The target is the mycobacterial-type fructose-1,6-bisphosphatase, sugar phosphatase SUP1.

Target sequence: MRGAGLRACQAARMAEMVLVRHGQTEWSRDGRHTGHTDIPLTSVGEADATALGARLSRSFGLVLTSPLSRAARTAALAGLRAEVEPGLLEWDYGPEEGRTTEQARETRPGWSVWDDTGLGETLEQLATRQRRVLDRVCPVLDRGEDVCLVGHGHALRVLAACWLGLPPGAGQQLVLGAGSISVLGHEHGCPAVLTWNA

Starting minibinder sequence: SEVFEGPSYIVHRVEVNGNLWVVVMKLDERDRVYDVYTLYVPDADEELREEIEELLREGIEDVEEVIRRLEEIVERFRRRRQ

All structures and binding outcomes here are computed predictions, not measurements.

## Trial 1: Asp35

The first substitution is binder aspartate 35 to tyrosine. The aspartate, on strand 4, forms a salt bridge with the target's Arg73. The design ranks far worse and is dropped. No reliable binding arrangement emerges, plausibly because a bulky, neutral ring cannot replace the charge pairing.

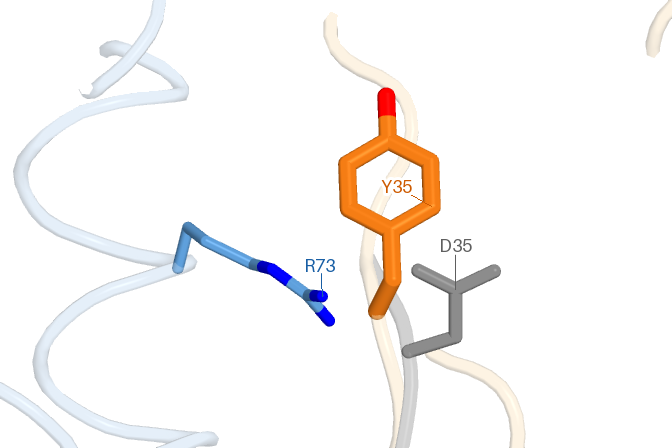
Aspartate 35 to tyrosine by Arg73, with the old side chain gray, the new one orange and the target blue. These views use one predicted model apiece and draw its polar contacts as dashes; only those that persist from model to model count as bonds in the text.

## Trial 2: Met25 and Asp31

Methionine 25 to tyrosine accompanies aspartate 31 to glycine. Met25, on strand 3, grazes the target's Thr65, Ala82 and Val84, while the loop backbone at Asp31 hydrogen-bonds to target Arg81. Together they rank far worse. The complex cannot be modelled with confidence, and either a crowding ring or a loosened loop could be responsible.

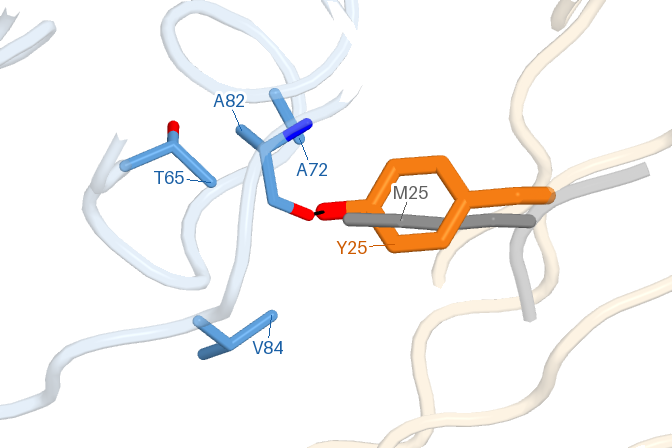
Methionine 25 to tyrosine near target Thr65, Ala72, Ala82 and Val84.

## Trial 3: Val14 and Leu27

This trial combines valine 14 to isoleucine with leucine 27 to tyrosine. Val14, on strand 2, rests against the target's Val84 and Pro86, and Leu27, on strand 3, against its Arg81. The pair ranks far worse. Ile14 adds target Pro67, Tyr27 keeps Arg81, and binder Val16 reaches target Leu89, while binder Val33 loses Arg81. These contacts neither explain the drop nor single out a substitution.

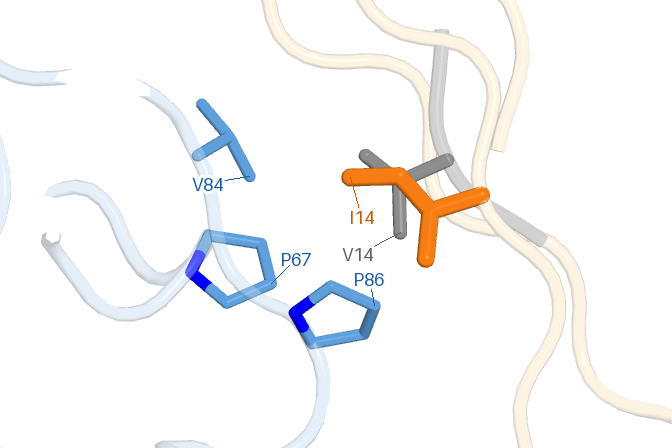
Valine 14 to isoleucine beside target Pro67, Val84 and Pro86.

## Trial 4: Val33

Valine 33 to proline changes a loop residue lying against the target's Ala76 and Arg81. The ranking is essentially unchanged, so valine stays. Proline keeps both contacts, suggesting that either compact nonpolar side chain suits this spot.

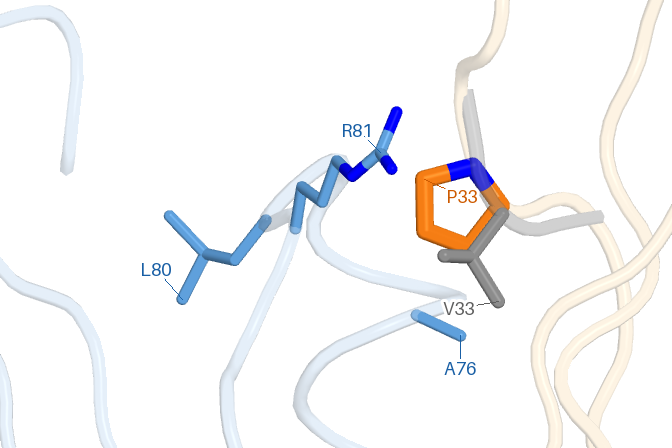
Valine 33 to proline near target Ala76, Leu80 and Arg81.

## Trial 5: Val14

Valine 14 to threonine puts a hydroxyl in place of a methyl on the residue touching target Val84 and Pro86. It ranks level with the baseline and is not kept. Thr14 touches only Pro86, and binder Val33 again loses Arg81, so neither lost contact seems essential.

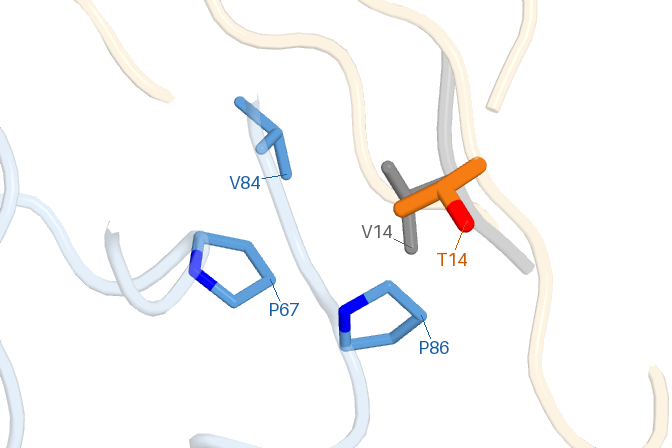
Valine 14 to threonine beside target Pro67, Val84 and Pro86.

## Trial 6: Ser1

Serine 1 to glutamate alters the binder's first residue, which hydrogen-bonds to the backbone of target Val84. The design ranks about the same, and serine remains. Glutamate keeps the bond and adds packing on Val84, but nears the target's similarly charged Glu83. The effects may cancel.

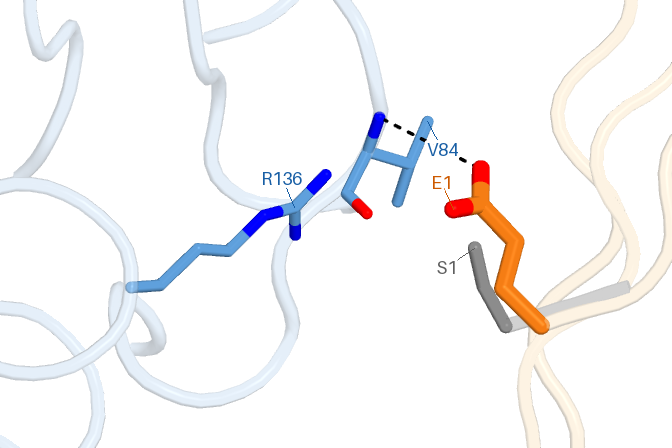
Serine 1 to glutamate with target Val84 and Arg136.

## Trial 7: Val36

Valine 36 to isoleucine enlarges a strand 4 residue sitting on Ala72 in a target helix. The result ranks far worse. Isoleucine still meets Ala72, and binder Val33 loses Arg81, a loss tolerated in trial 5. The contacts leave the drop unexplained, though space against the helix may be tight.

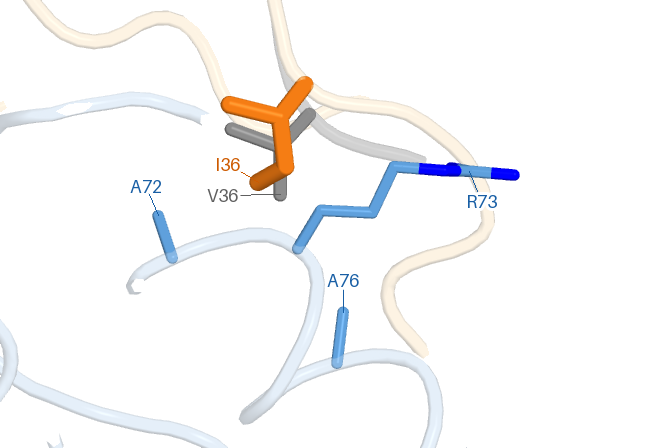
Valine 36 to isoleucine facing target Ala72, Arg73 and Ala76.

## Trial 8: Val23

Next is valine 23 to phenylalanine, on strand 3, where valine contacts the target's Pro67 and Val84. The ranking hardly moves, and the baseline stands. The binder shifts, setting the ring against target Pro67, Leu68 and Leu89. Binder Asn17 gains target Glu121 and Gln125, and Met25 settles on Val84, but binder Val14, Trp21 and Asp31 lose Val84, Pro67 and Arg81 respectively. The ring appears to trade one fit for another.

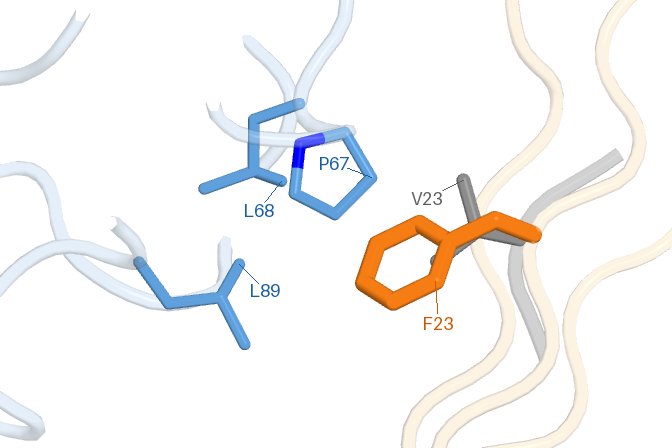
Valine 23 to phenylalanine by target Pro67, Leu68 and Leu89, with the old binder laid onto the new pose.

## Trial 9: His12

Histidine 12 to glutamine changes a strand 2 residue resting on the target's Glu83 and Val84. This design ranks better and becomes the baseline. Glutamine retains that packing and hydrogen-bonds to the backbone of target Ala82 and Val84. Its flexible amide, both donor and acceptor, probably reaches backbone groups that the rigid ring could not.

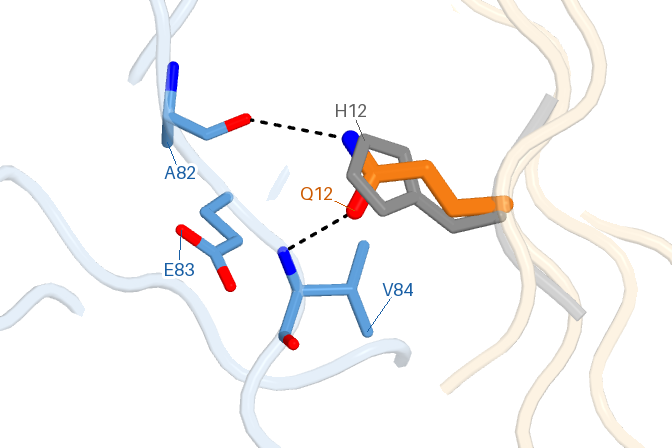
Histidine 12 to glutamine alongside target Ala82, Glu83 and Val84.

## Trial 10: Val14

Valine 14 to threonine is now made alongside Gln12, in a baseline where the valine touches target Pro67, Val84 and Pro86. It ranks better and is carried forward. Thr14 contacts only Pro86, and binder Ser1 recovers its bond to the Val84 backbone. Since the same substitution made no difference with His12, the benefit seems to depend on Gln12, whose amide may prefer a polar neighbour.

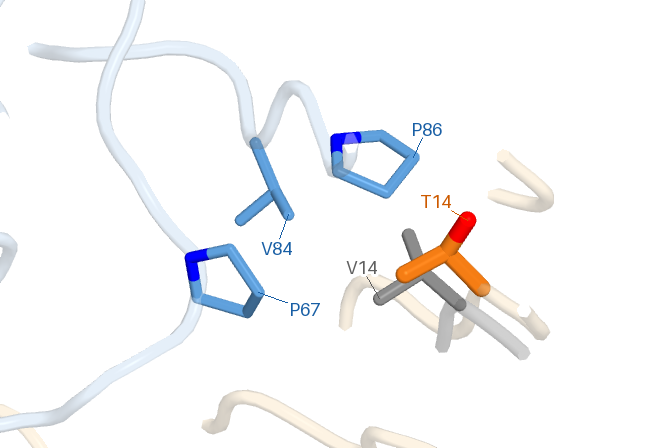
Valine 14 to threonine in the Gln12 design, beside target Pro67, Val84 and Pro86.

## Trial 11: Val36

Valine 36 to tyrosine brings an aromatic ring to the position facing target Ala72. The variant ranks far worse. Tyrosine keeps Ala72, reaches target Val84 and bonds to the Ala82 backbone, and binder Val16, Asn17 and Met25 gain contacts. However, binder Gln12 loses Ala82 and Glu83, and Ser1 loses its Val84 bond. As with isoleucine, extra bulk is a plausible cause, here apparently disturbing Gln12.

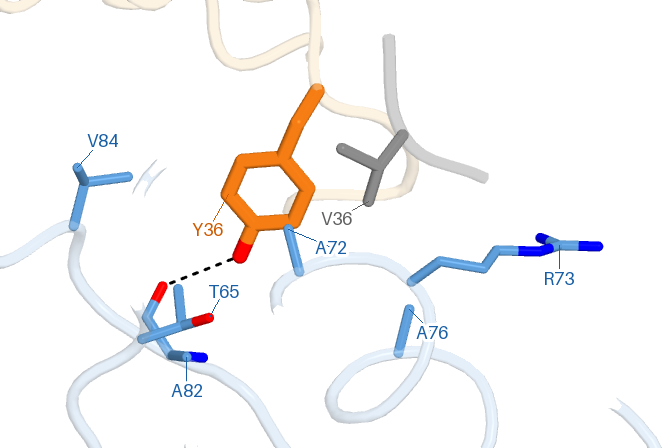
Valine 36 to tyrosine among target Thr65, Ala72, Arg73, Ala76, Ala82 and Val84.

## Trial 12: Val23 and Thr38

Valine 23 to threonine comes with threonine 38 to isoleucine. Val23 touches the target's Pro67 and Val84, while Thr38, on strand 4, bonds to the Pro67 backbone and touches target Ser69. The combination ranks far worse. Thr23 keeps only Val84, and Ile38, lacking a hydroxyl, merely rests on Pro67. Despite some new contacts elsewhere, binder Gln12 loses its Ala82 bond and Trp21 leaves target His36. Either polarity change could be at fault.

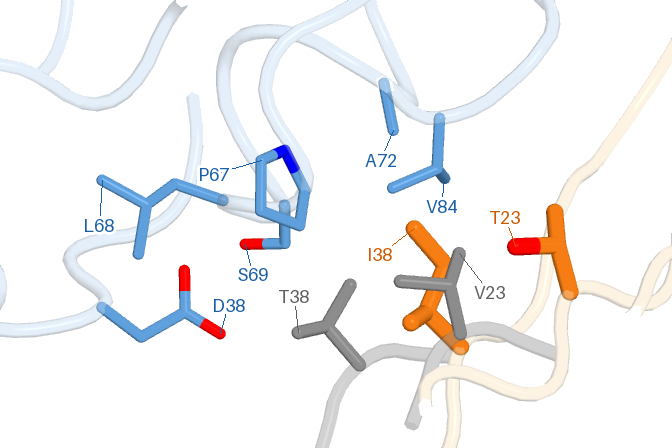
Threonine 38 to isoleucine and valine 23 to threonine around target Pro67, Ser69 and Val84.

## Trial 13: Val16 and Tyr34

Valine 16 to aspartate is paired with tyrosine 34 to tryptophan. Val16, on strand 2, lies against target Pro86, and Tyr34, on strand 4, brushes target Arg73. The design ranks better, and both substitutions join the baseline. Asp16 still touches Pro86, while the backbone of Trp34 hydrogen-bonds to Arg73. A firmer hold on that arginine may help, but neither substitution is tested alone.

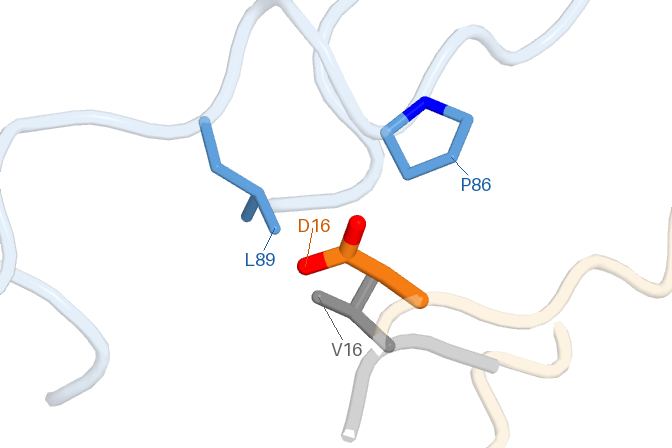
Valine 16 to aspartate near target Pro86 and Leu89.

## Trial 14: Val23

Valine 23 to isoleucine adds one carbon to the residue contacting target Pro67 and Val84. Against the baseline, it ranks far worse. Both contacts persist, but binder Trp21 loses target His36, as in trial 12. Size alone is an inadequate explanation, since phenylalanine was tolerated earlier with a shifted binder. Isoleucine may unsettle Trp21 without offering another fit.

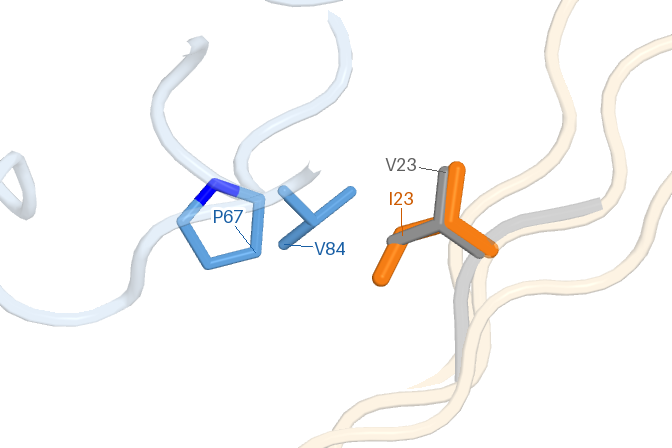
Valine 23 to isoleucine against target Pro67 and Val84.

## Trial 15: Met25

Methionine 25 to glutamine replaces a side chain in light contact with target Thr65, Ala82 and Val84. It ranks far worse and is discarded. Glutamine bonds to the Ala82 backbone, and binder Thr38 regains target Ser69, so the contacts give no clear explanation. Burying a polar amide here may cost more than the bond returns.

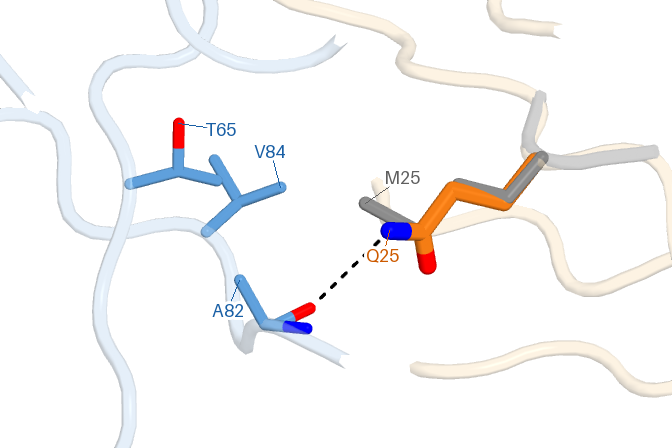
Methionine 25 to glutamine near target Thr65, Ala82 and Val84.

## What the target favors

The best design comes from trial 13 and carries Gln12, Thr14, Asp16 and Trp34. It ranks far better than the start, with a confidently predicted interface.

Final sequence: SEVFEGPSYIVQRTEDNGNLWVVVMKLDERDRVWDVYTLYVPDADEELREEIEELLREGIEDVEEVIRRLEEIVERFRRRRQ

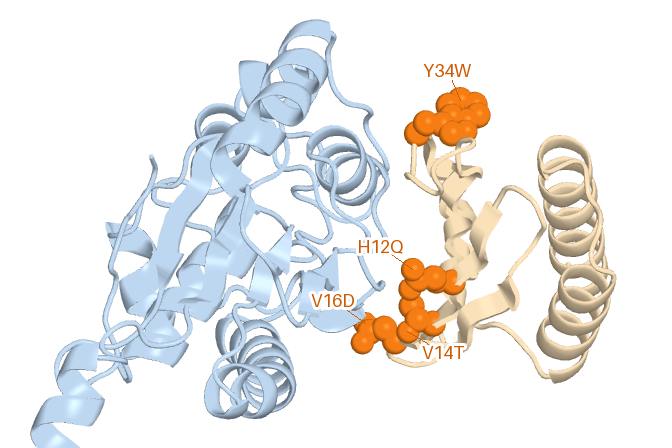
The final complex, with the target pale blue, the binder pale orange and the changed side chains as orange spheres.

The predictions favor glutamine at binder position 12, bonding to the backbone of target Ala82 and Val84, with threonine beside it at 14. They also favor aspartate at 35, paired with target Arg73. Asp16 and Trp34 are supported only as a pair.

The modelled nonpolar contacts rest on binder Trp21, against target His36, Pro67, Leu68 and Leu89, and on small valines at 23 and 36. Trp21 is never varied, and the backbone bonds involving binder Asp31 and Thr38 are never tested separately. Position 33 accepts valine or proline, and position 1 serine or glutamate.

The predictions argue against enlarging Val36, putting isoleucine at 23, or replacing Met25 with glutamine. An added hydrogen bond is no guarantee: Tyr36 and Gln25 both reach the target's Ala82 backbone, yet both designs rank far worse.